Interviewer: How does an antibody grip a surface where acidic side chains and exposed backbone sit right beside hydrophobic ones? That is the problem at this site on a phage tail assembly protein.

The target sequence is: MNTGERIKLNFPIEYDGVPIADIALRRPTVGDHLAVQKSAGTDAEREIRLIANLAELPPAAIHQLDMKDYAQLQKVLGGFLQ

The starting antibody Fv, numbered sequentially along each chain, is: VH: QVQLQESGPGLVKPSETLSLTCTVSGFSLESLILHWVRQAPGKGLEWLGVRASGGNTKYNTPFTSRLTISVDTSKNQFSLKLSSVTAADTAVYYCARSNLGAFDHWGQGTLVTVSS VL: EIVLTQSPDFQSVTPKEKVTITCRASQSVSSRLHWYQQKPDQSPKLLIKHASTLASGIPSRFSGSGSGTDFTLTINSLEAEDAATYYCQQNKNNPFTFGQGTKLEIK

This is the structural model for those sequences.
Amino acid sequence: MNTGERIKLNFPIEYDGVPIADIALRRPTVGDHLAVQKSAGTDAEREIRLIANLAELPPAAIHQLDMKDYAQLQKVLGGFLQ
Amino acid sequence: QVQLQESGPGLVKPSETLSLTCTVSGFSLESLILHWVRQAPGKGLEWLGVRASGGNTKYNTPFTSRLTISVDTSKNQFSLKLSSVTAADTAVYYCARSNLGAFDHWGQGTLVTVSS
Amino acid sequence: EIVLTQSPDFQSVTPKEKVTITCRASQSVSSRLHWYQQKPDQSPKLLIKHASTLASGIPSRFSGSGSGTDFTLTINSLEAEDAATYYCQQNKNNPFTFGQGTKLEIK
């Protein structure tokens, strides 16, 4: 299916025993956007929840990413709109 | 509220494949970190492996060649397959969710007996 | 692999006594150690997470302490319903491992 992109991490992480060396982001739907817009918190926290949902990982795992890798995920997310 | 429930056949013949499912409810499957843990009768707990919903996995070393943990998001299920079983694989099998390394939700467990 | 050794293996205790169970790790697990209670024919239940944090819904008579290699679970005033097997578990390194268990019985 039209699934999205796979991003190789510059700085692999481990969360709850799961080694994570890459992240697959699926393409977001309007429903995905709506779900996080209704949640409490800052815009940054909402973005993290959106990325976590698209990656099928807990938000706590996204919190462990190096900022370089998070910036790469942000770029991919923005690219889905092109 | 998260609920986990294991299901599968209670009896498996030696050399065959043990196959179990863990049905998840009350929690989004998309953000789940799920483990399988077993307990032989009268014995302690043994960690088998872990899978994130997104596909990342790790298996305990003795099981690397025999164990597969998979997910079916359309059915809200994780699955365990353990091939080439022997009597030593007789145990109660649990699925469990982790949160920051602690297992805060467990299924009820299902006994699997390996016998001819 | 990190081995967790509990002591004692078994203890028969009188209600209202203070009970101490220890867990020793073969190498440092910092505070990544958790305690579970398992009653006969039931699933394990999380009691203490991260060495000393009481899990939701657990009575305050349970407490945990320690860091590094030496950890203690304490039951301050034992009640009859506390008869169970207790396990420690570490998540510092893969594979995650459990102690061998400590069985408590009521006299």

Designer: It has to cover the hydrophobic groups while finding partners for the polar groups it buries. All the structures here are models, and the binding outcomes are predicted from them, not measured.

Interviewer: Heavy-chain S53, in CDR-H2, rests against target E56. How does S53→F affect the thermodynamic favourability of binding?

Designer: It is predicted to go down. No reliable pose emerges, so I can only infer that the ring is too bulky there.

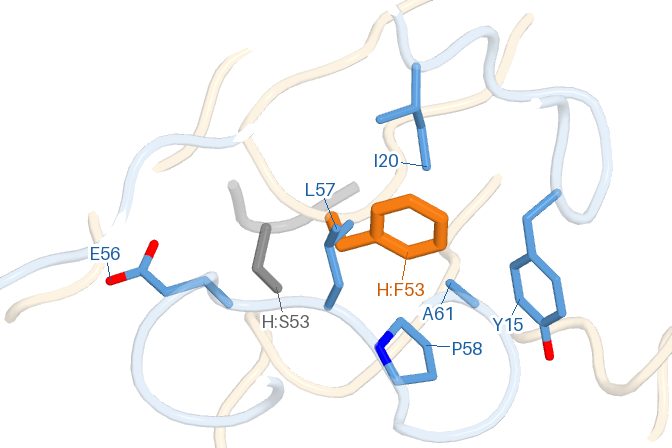
Heavy-chain S53→F overlaid on the earlier pose near target E56 and L57, with the old side chain gray, the new one orange and target residues blue. In every panel, a dashed line is a polar contact in that particular model; the text goes by what most predictions agree on, which may be fewer bonds.

Interviewer: Heavy-chain N56 touches target V18 and I20, while light-chain N94 hydrogen-bonds to target E14 and the G17 backbone. Could heavy-chain N56→D + light-chain N94→L give a tighter hold?

Designer: No, a looser predicted hold, with an uncertain pose. Leucine cannot make those hydrogen bonds, and aspartate brings negative charge toward an acidic surface. Either could be responsible.

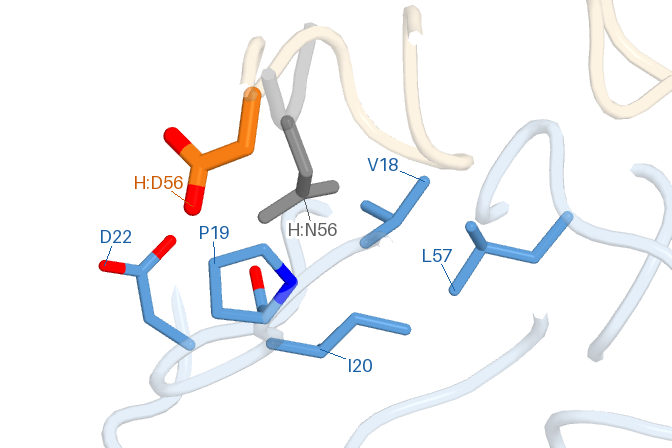
Heavy-chain N56→D overlaid on the earlier pose, with target V18, I20 and D22.

Interviewer: Heavy-chain L100, in CDR-H3, contacts target Y15, and its backbone bonds to target D16. Say we introduce heavy-chain L100→V + light-chain N94→Y. Gain, loss, or no real change?

Designer: A predicted loss, without a dependable structure. Both variants replacing light-chain N94 fare worse, which suggests its hydrogen bonds matter, though neither isolates it.

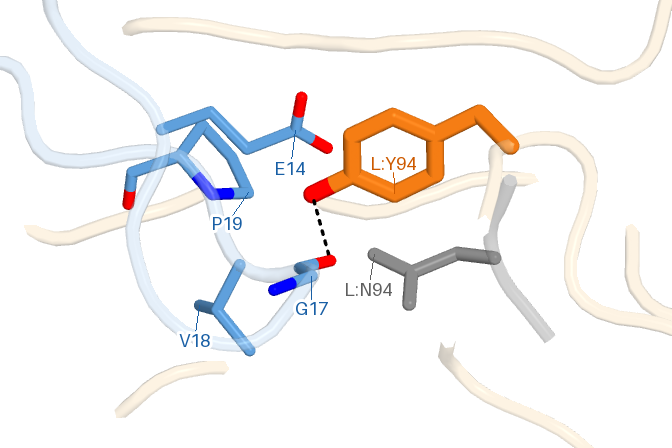
Light-chain N94→Y with target E14, G17, V18 and P19.

Interviewer: Heavy-chain S31 grazes target E56, L57 and P58, and heavy-chain V50 lies against target G17 and V18. Would S31→F + V50→K make a poorer binder?

Designer: Yes, a poorer one is expected, and its placement is unclear. Burying lysine's charge may be costly, or the ring may crowd the target. The start remains our working design.

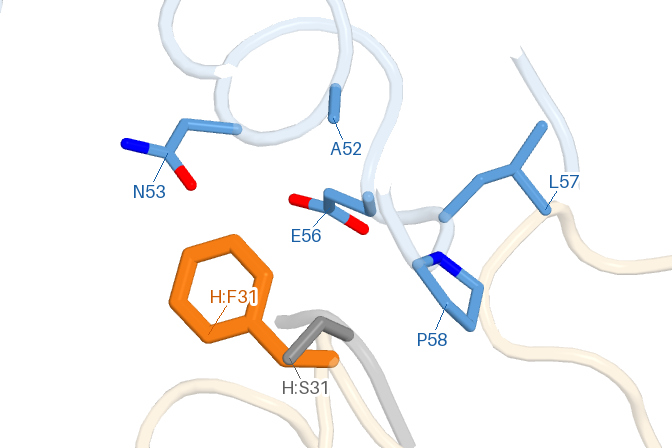
Heavy-chain S31→F overlaid on the earlier pose, with target A52, N53 and P58.

Interviewer: Heavy-chain L32, in CDR-H1, has no consistent target contact. What does L32→Y do to the favourability of binding?

Designer: It goes up greatly in the prediction, and this becomes the working design. The tyrosine only brushes target P58, but heavy-chain I33 now meets target D16, and heavy-chain H35 and N56 hydrogen-bond to the target backbone at D16 and D22, respectively. The benefit is probably indirect, perhaps through a better-seated loop.

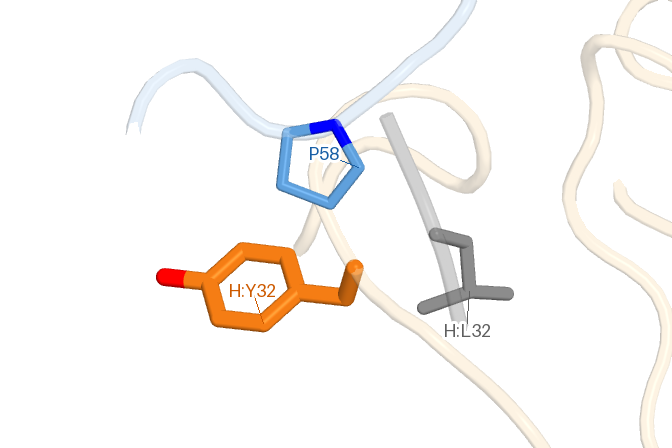
Heavy-chain L32→Y with target P58.

Interviewer: Back to heavy-chain S53, against target E56. Could S53→R tighten the hold?

Designer: No, the modelled hold is far looser. Arginine touches E56 without forming a salt bridge. Heavy-chain V50 picks up target G17, but heavy-chain E30 loses target E56, and heavy-chain N56 loses target I20 and D22. As with phenylalanine, size seems to be the trouble.

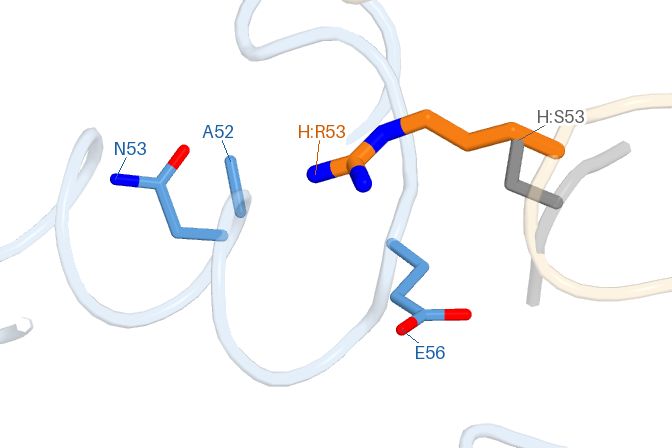
Heavy-chain S53→R with target A52, N53 and E56.

Interviewer: Heavy-chain N56 touches target V18 and I20 and bonds to the D22 backbone. With N56→Y, is there a gain, a loss, or little change?

Designer: A large predicted loss. The pose shifts, and the tyrosine meets target Y15, I20 and L57, with a backbone bond to target E56. New contacts include a salt bridge from light-chain R32 to target E14. However, the D22 bond goes, heavy-chain I33 leaves target V18 and P58, and heavy-chain E30 leaves target E56. The additions apparently cannot repay those losses.

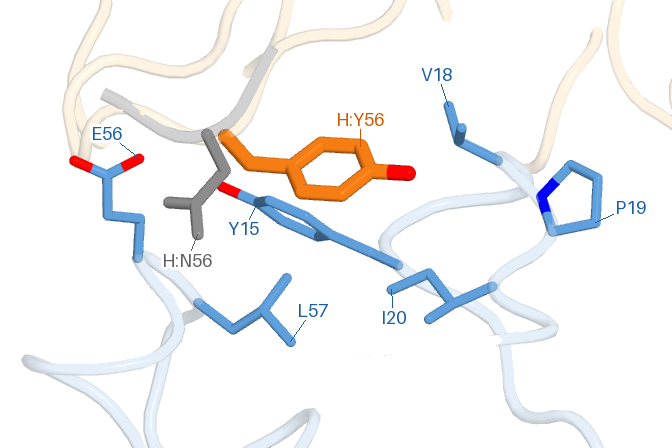
Heavy-chain N56→Y, with the old binder overlaid on the new pose, near target Y15, I20 and L57.

Interviewer: Heavy-chain S31 now just skims target P58. Suppose S31→L is present. Is the binder poorer?

Designer: No, it is predicted to be about as good. Leucine reaches target A52, on a helix, while heavy-chain S53 loses target E56, so the effects may cancel. The working design stays as it is.

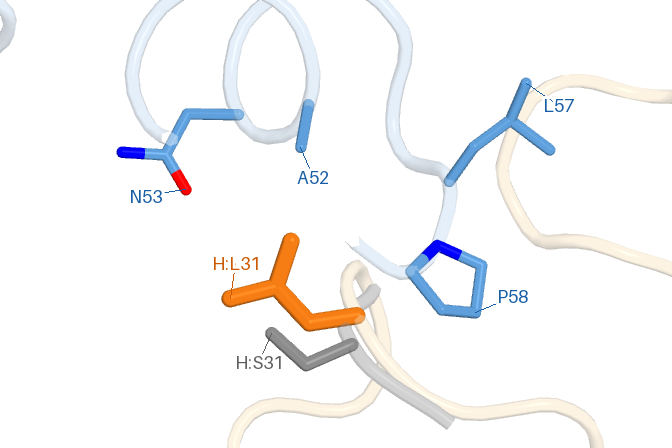
Heavy-chain S31→L with target A52, N53, L57 and P58.

Interviewer: Heavy-chain E30 lies against target E56. How does favourability respond when that leucine comes in a pair, heavy-chain E30→S + S31→L?

Designer: Computed favourability goes up, and both mutations carry forward. Serine keeps the E56 contact and makes a backbone-to-backbone bond with target L57, while heavy-chain T73 gains a hydrogen bond to target E56. Leucine lightly touches target A52, N53 and L57 through P59. Since leucine alone changes little, serine seems to make the difference, alone or with it, plausibly by removing repulsion between two glutamates.

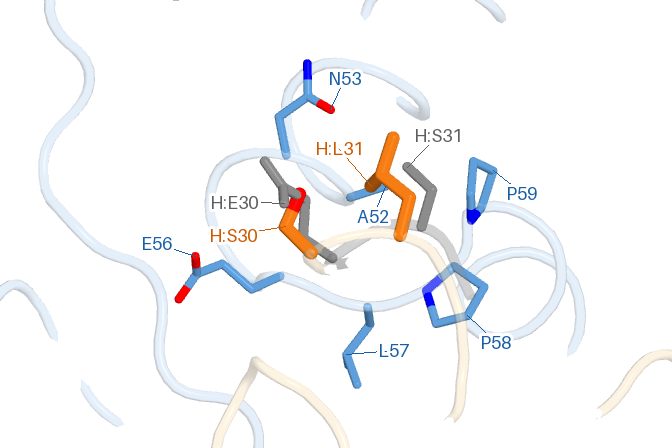
Heavy-chain E30→S + S31→L with target A52, E56, L57 and P58.

Interviewer: Heavy-chain L100 now holds target D16 through its backbone. Could L100→N strengthen the grip?

Designer: No, the predicted grip stays similar, so leucine remains. Asparagine makes the same backbone bond, which suggests the side chain contributes little.

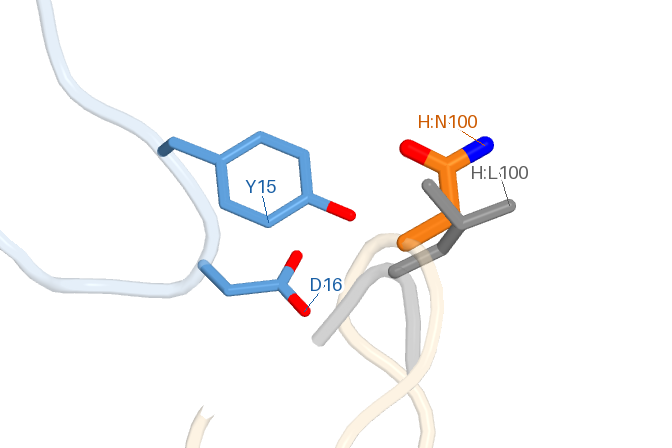
Heavy-chain L100→N with target Y15 and D16.

Interviewer: Heavy-chain L31 has those light contacts around target A52 and P58, and heavy-chain V50 sits on target V18. Say we add L31→Y + V50→Y. Gain, loss, or neither?

Designer: A large computed loss, with no trustworthy pose. Both variants enlarging heavy-chain V50 fare worse, so space there may be limited, but each also changes heavy-chain position 31.

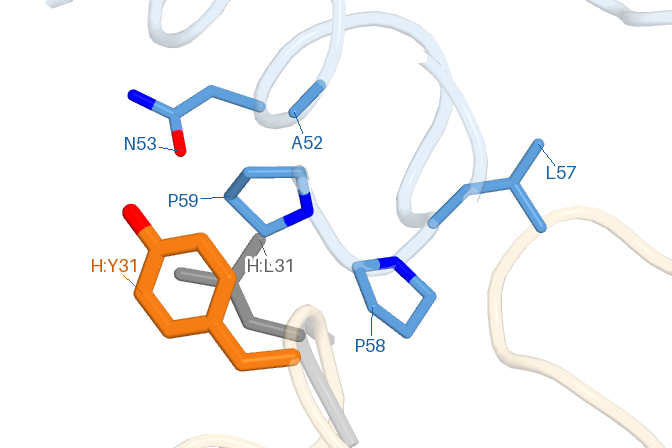
Heavy-chain L31→Y overlaid on the earlier pose, with target A52, N53 and P58.

Interviewer: The backbone of heavy-chain G101 bonds to target D16. Would G101→L leave a poorer binder?

Designer: Yes, a far poorer one by prediction. The complex has no settled arrangement. Leucine may not fit beside the target's loop, or CDR-H3 may need a backbone shape that glycine adopts easily.

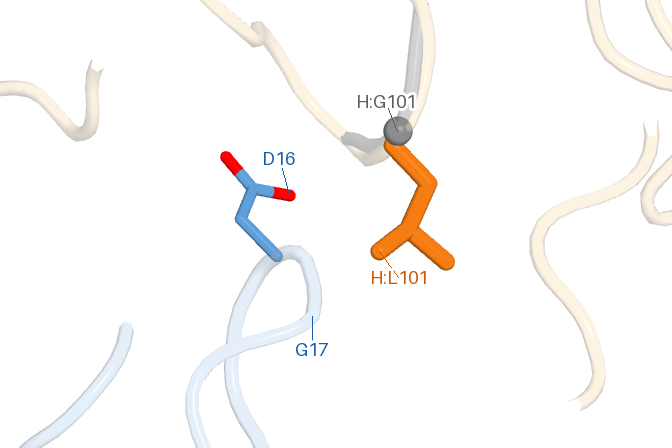
Heavy-chain G101→L with target D16 and G17.

Interviewer: Heavy-chain I33 contacts target Y15, D16, V18 and P58, and heavy-chain L100 has its backbone bond to D16. How does I33→Y + L100→R affect favourability?

Designer: It is predicted to fall steeply, and no convincing pose remains. Tyrosine might overfill the space isoleucine occupies, but I cannot separate that from arginine's effect.

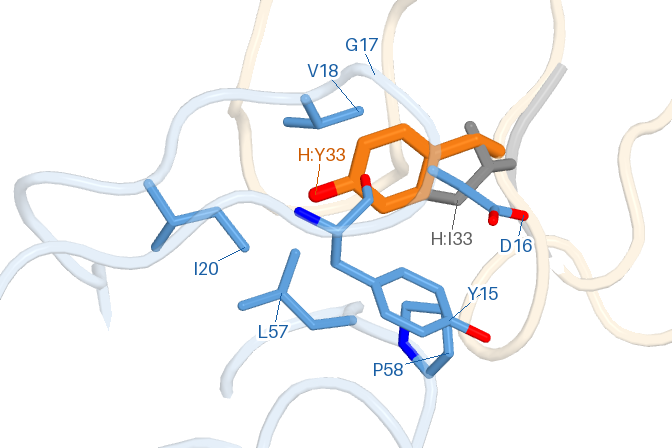
Heavy-chain I33→Y overlaid on the earlier pose, with target Y15, D16, V18 and P58.

Interviewer: Heavy-chain A52 rests on target V18, and heavy-chain L31 still grazes the patch around target P58. Could heavy-chain L31→M + A52→M hold more tightly?

Designer: No, the expected hold is much looser, with no reliable contacts to inspect. Methionine may be too long for alanine's place, though either mutation could contribute. The working design is unchanged.

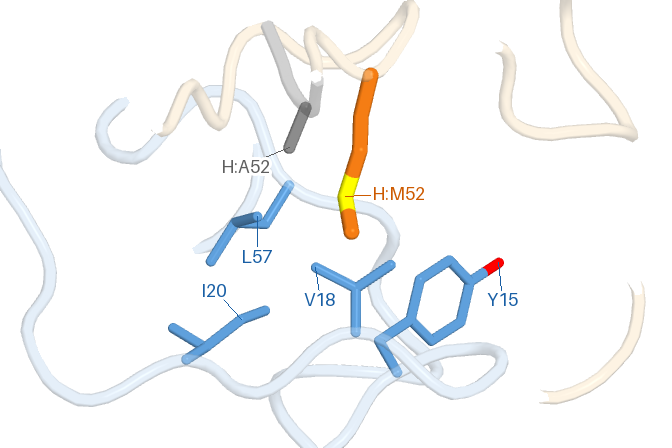
Heavy-chain A52→M with target Y15, V18, I20 and L57.

Interviewer: Light-chain F96, in CDR-L3, covers target D16 and G17, and heavy-chain L100 bonds to that same aspartate. Take heavy-chain L100→G + light-chain F96→W. Gain, loss, or no real change?

Designer: A predicted gain, and both are kept. Glycine preserves the backbone bond, and tryptophan covers the same residues. Heavy-chain N99 adds a backbone bond to target D16, and heavy-chain V50 meets target G17. Glycine may let the loop wrap the aspartate more closely, or the broader ring may fit better, but neither is isolated.

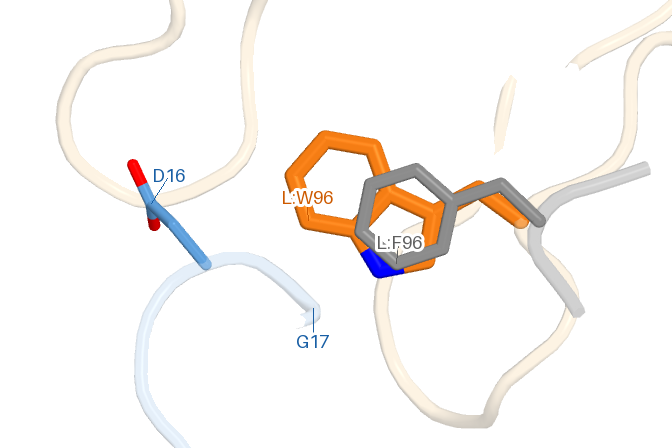
Light-chain F96→W with target D16 and G17.

Interviewer: Which design comes out best overall?

Designer: The one with heavy-chain E30→S + S31→L + L32→Y + L100→G and light-chain F96→W. It is predicted to bind far better than the start, with a confidently modelled interface.

Its sequence is: VH: QVQLQESGPGLVKPSETLSLTCTVSGFSLSLYILHWVRQAPGKGLEWLGVRASGGNTKYNTPFTSRLTISVDTSKNQFSLKLSSVTAADTAVYYCARSNGGAFDHWGQGTLVTVSS VL: EIVLTQSPDFQSVTPKEKVTITCRASQSVSSRLHWYQQKPDQSPKLLIKHASTLASGIPSRFSGSGSGTDFTLTINSLEAEDAATYYCQQNKNNPWTFGQGTKLEIK

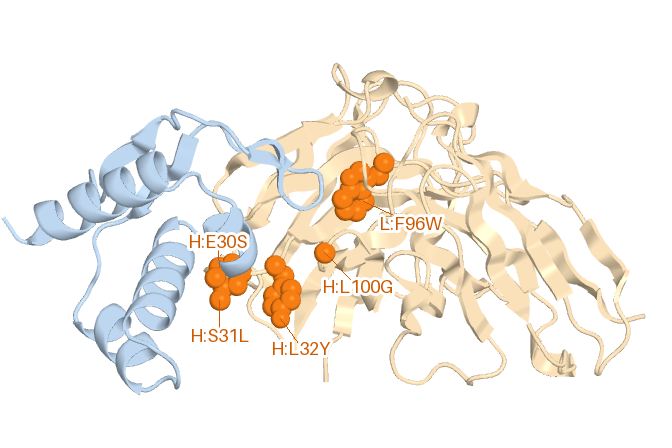
The whole final complex, with the target pale blue, the binder pale orange and side chains that differ from the start as orange spheres.

Interviewer: So what does this target want from a binder?

Designer: The predictions favour surrounding target D16 with hydrogen bonds, from heavy-chain S98 and the backbone of heavy-chain positions 99 to 101. Glycine is preferred at 101, while 100 accepts leucine, asparagine or glycine. Alongside, light-chain N94 supplies polar partners for target E14 and G17, and an aromatic ring at light-chain 96 covers the loop.

Around target V18, they favour compact hydrophobic residues at heavy-chain 33, 50 and 52, with heavy-chain N56 reaching the target D22 backbone and heavy-chain K58 against target P19. Near target E56, they favour small, uncharged residues at heavy-chain 30 and 53, plus the backbone bond from heavy-chain G54. Tyrosine at heavy-chain 32 helps despite hardly touching the target.

They argue against bulk at heavy-chain 53, 56 and 101. Less certainly, because those mutations come in pairs, they also disfavour an acid at heavy-chain 30, larger residues at heavy-chain 33, 50 and 52, and giving up light-chain N94.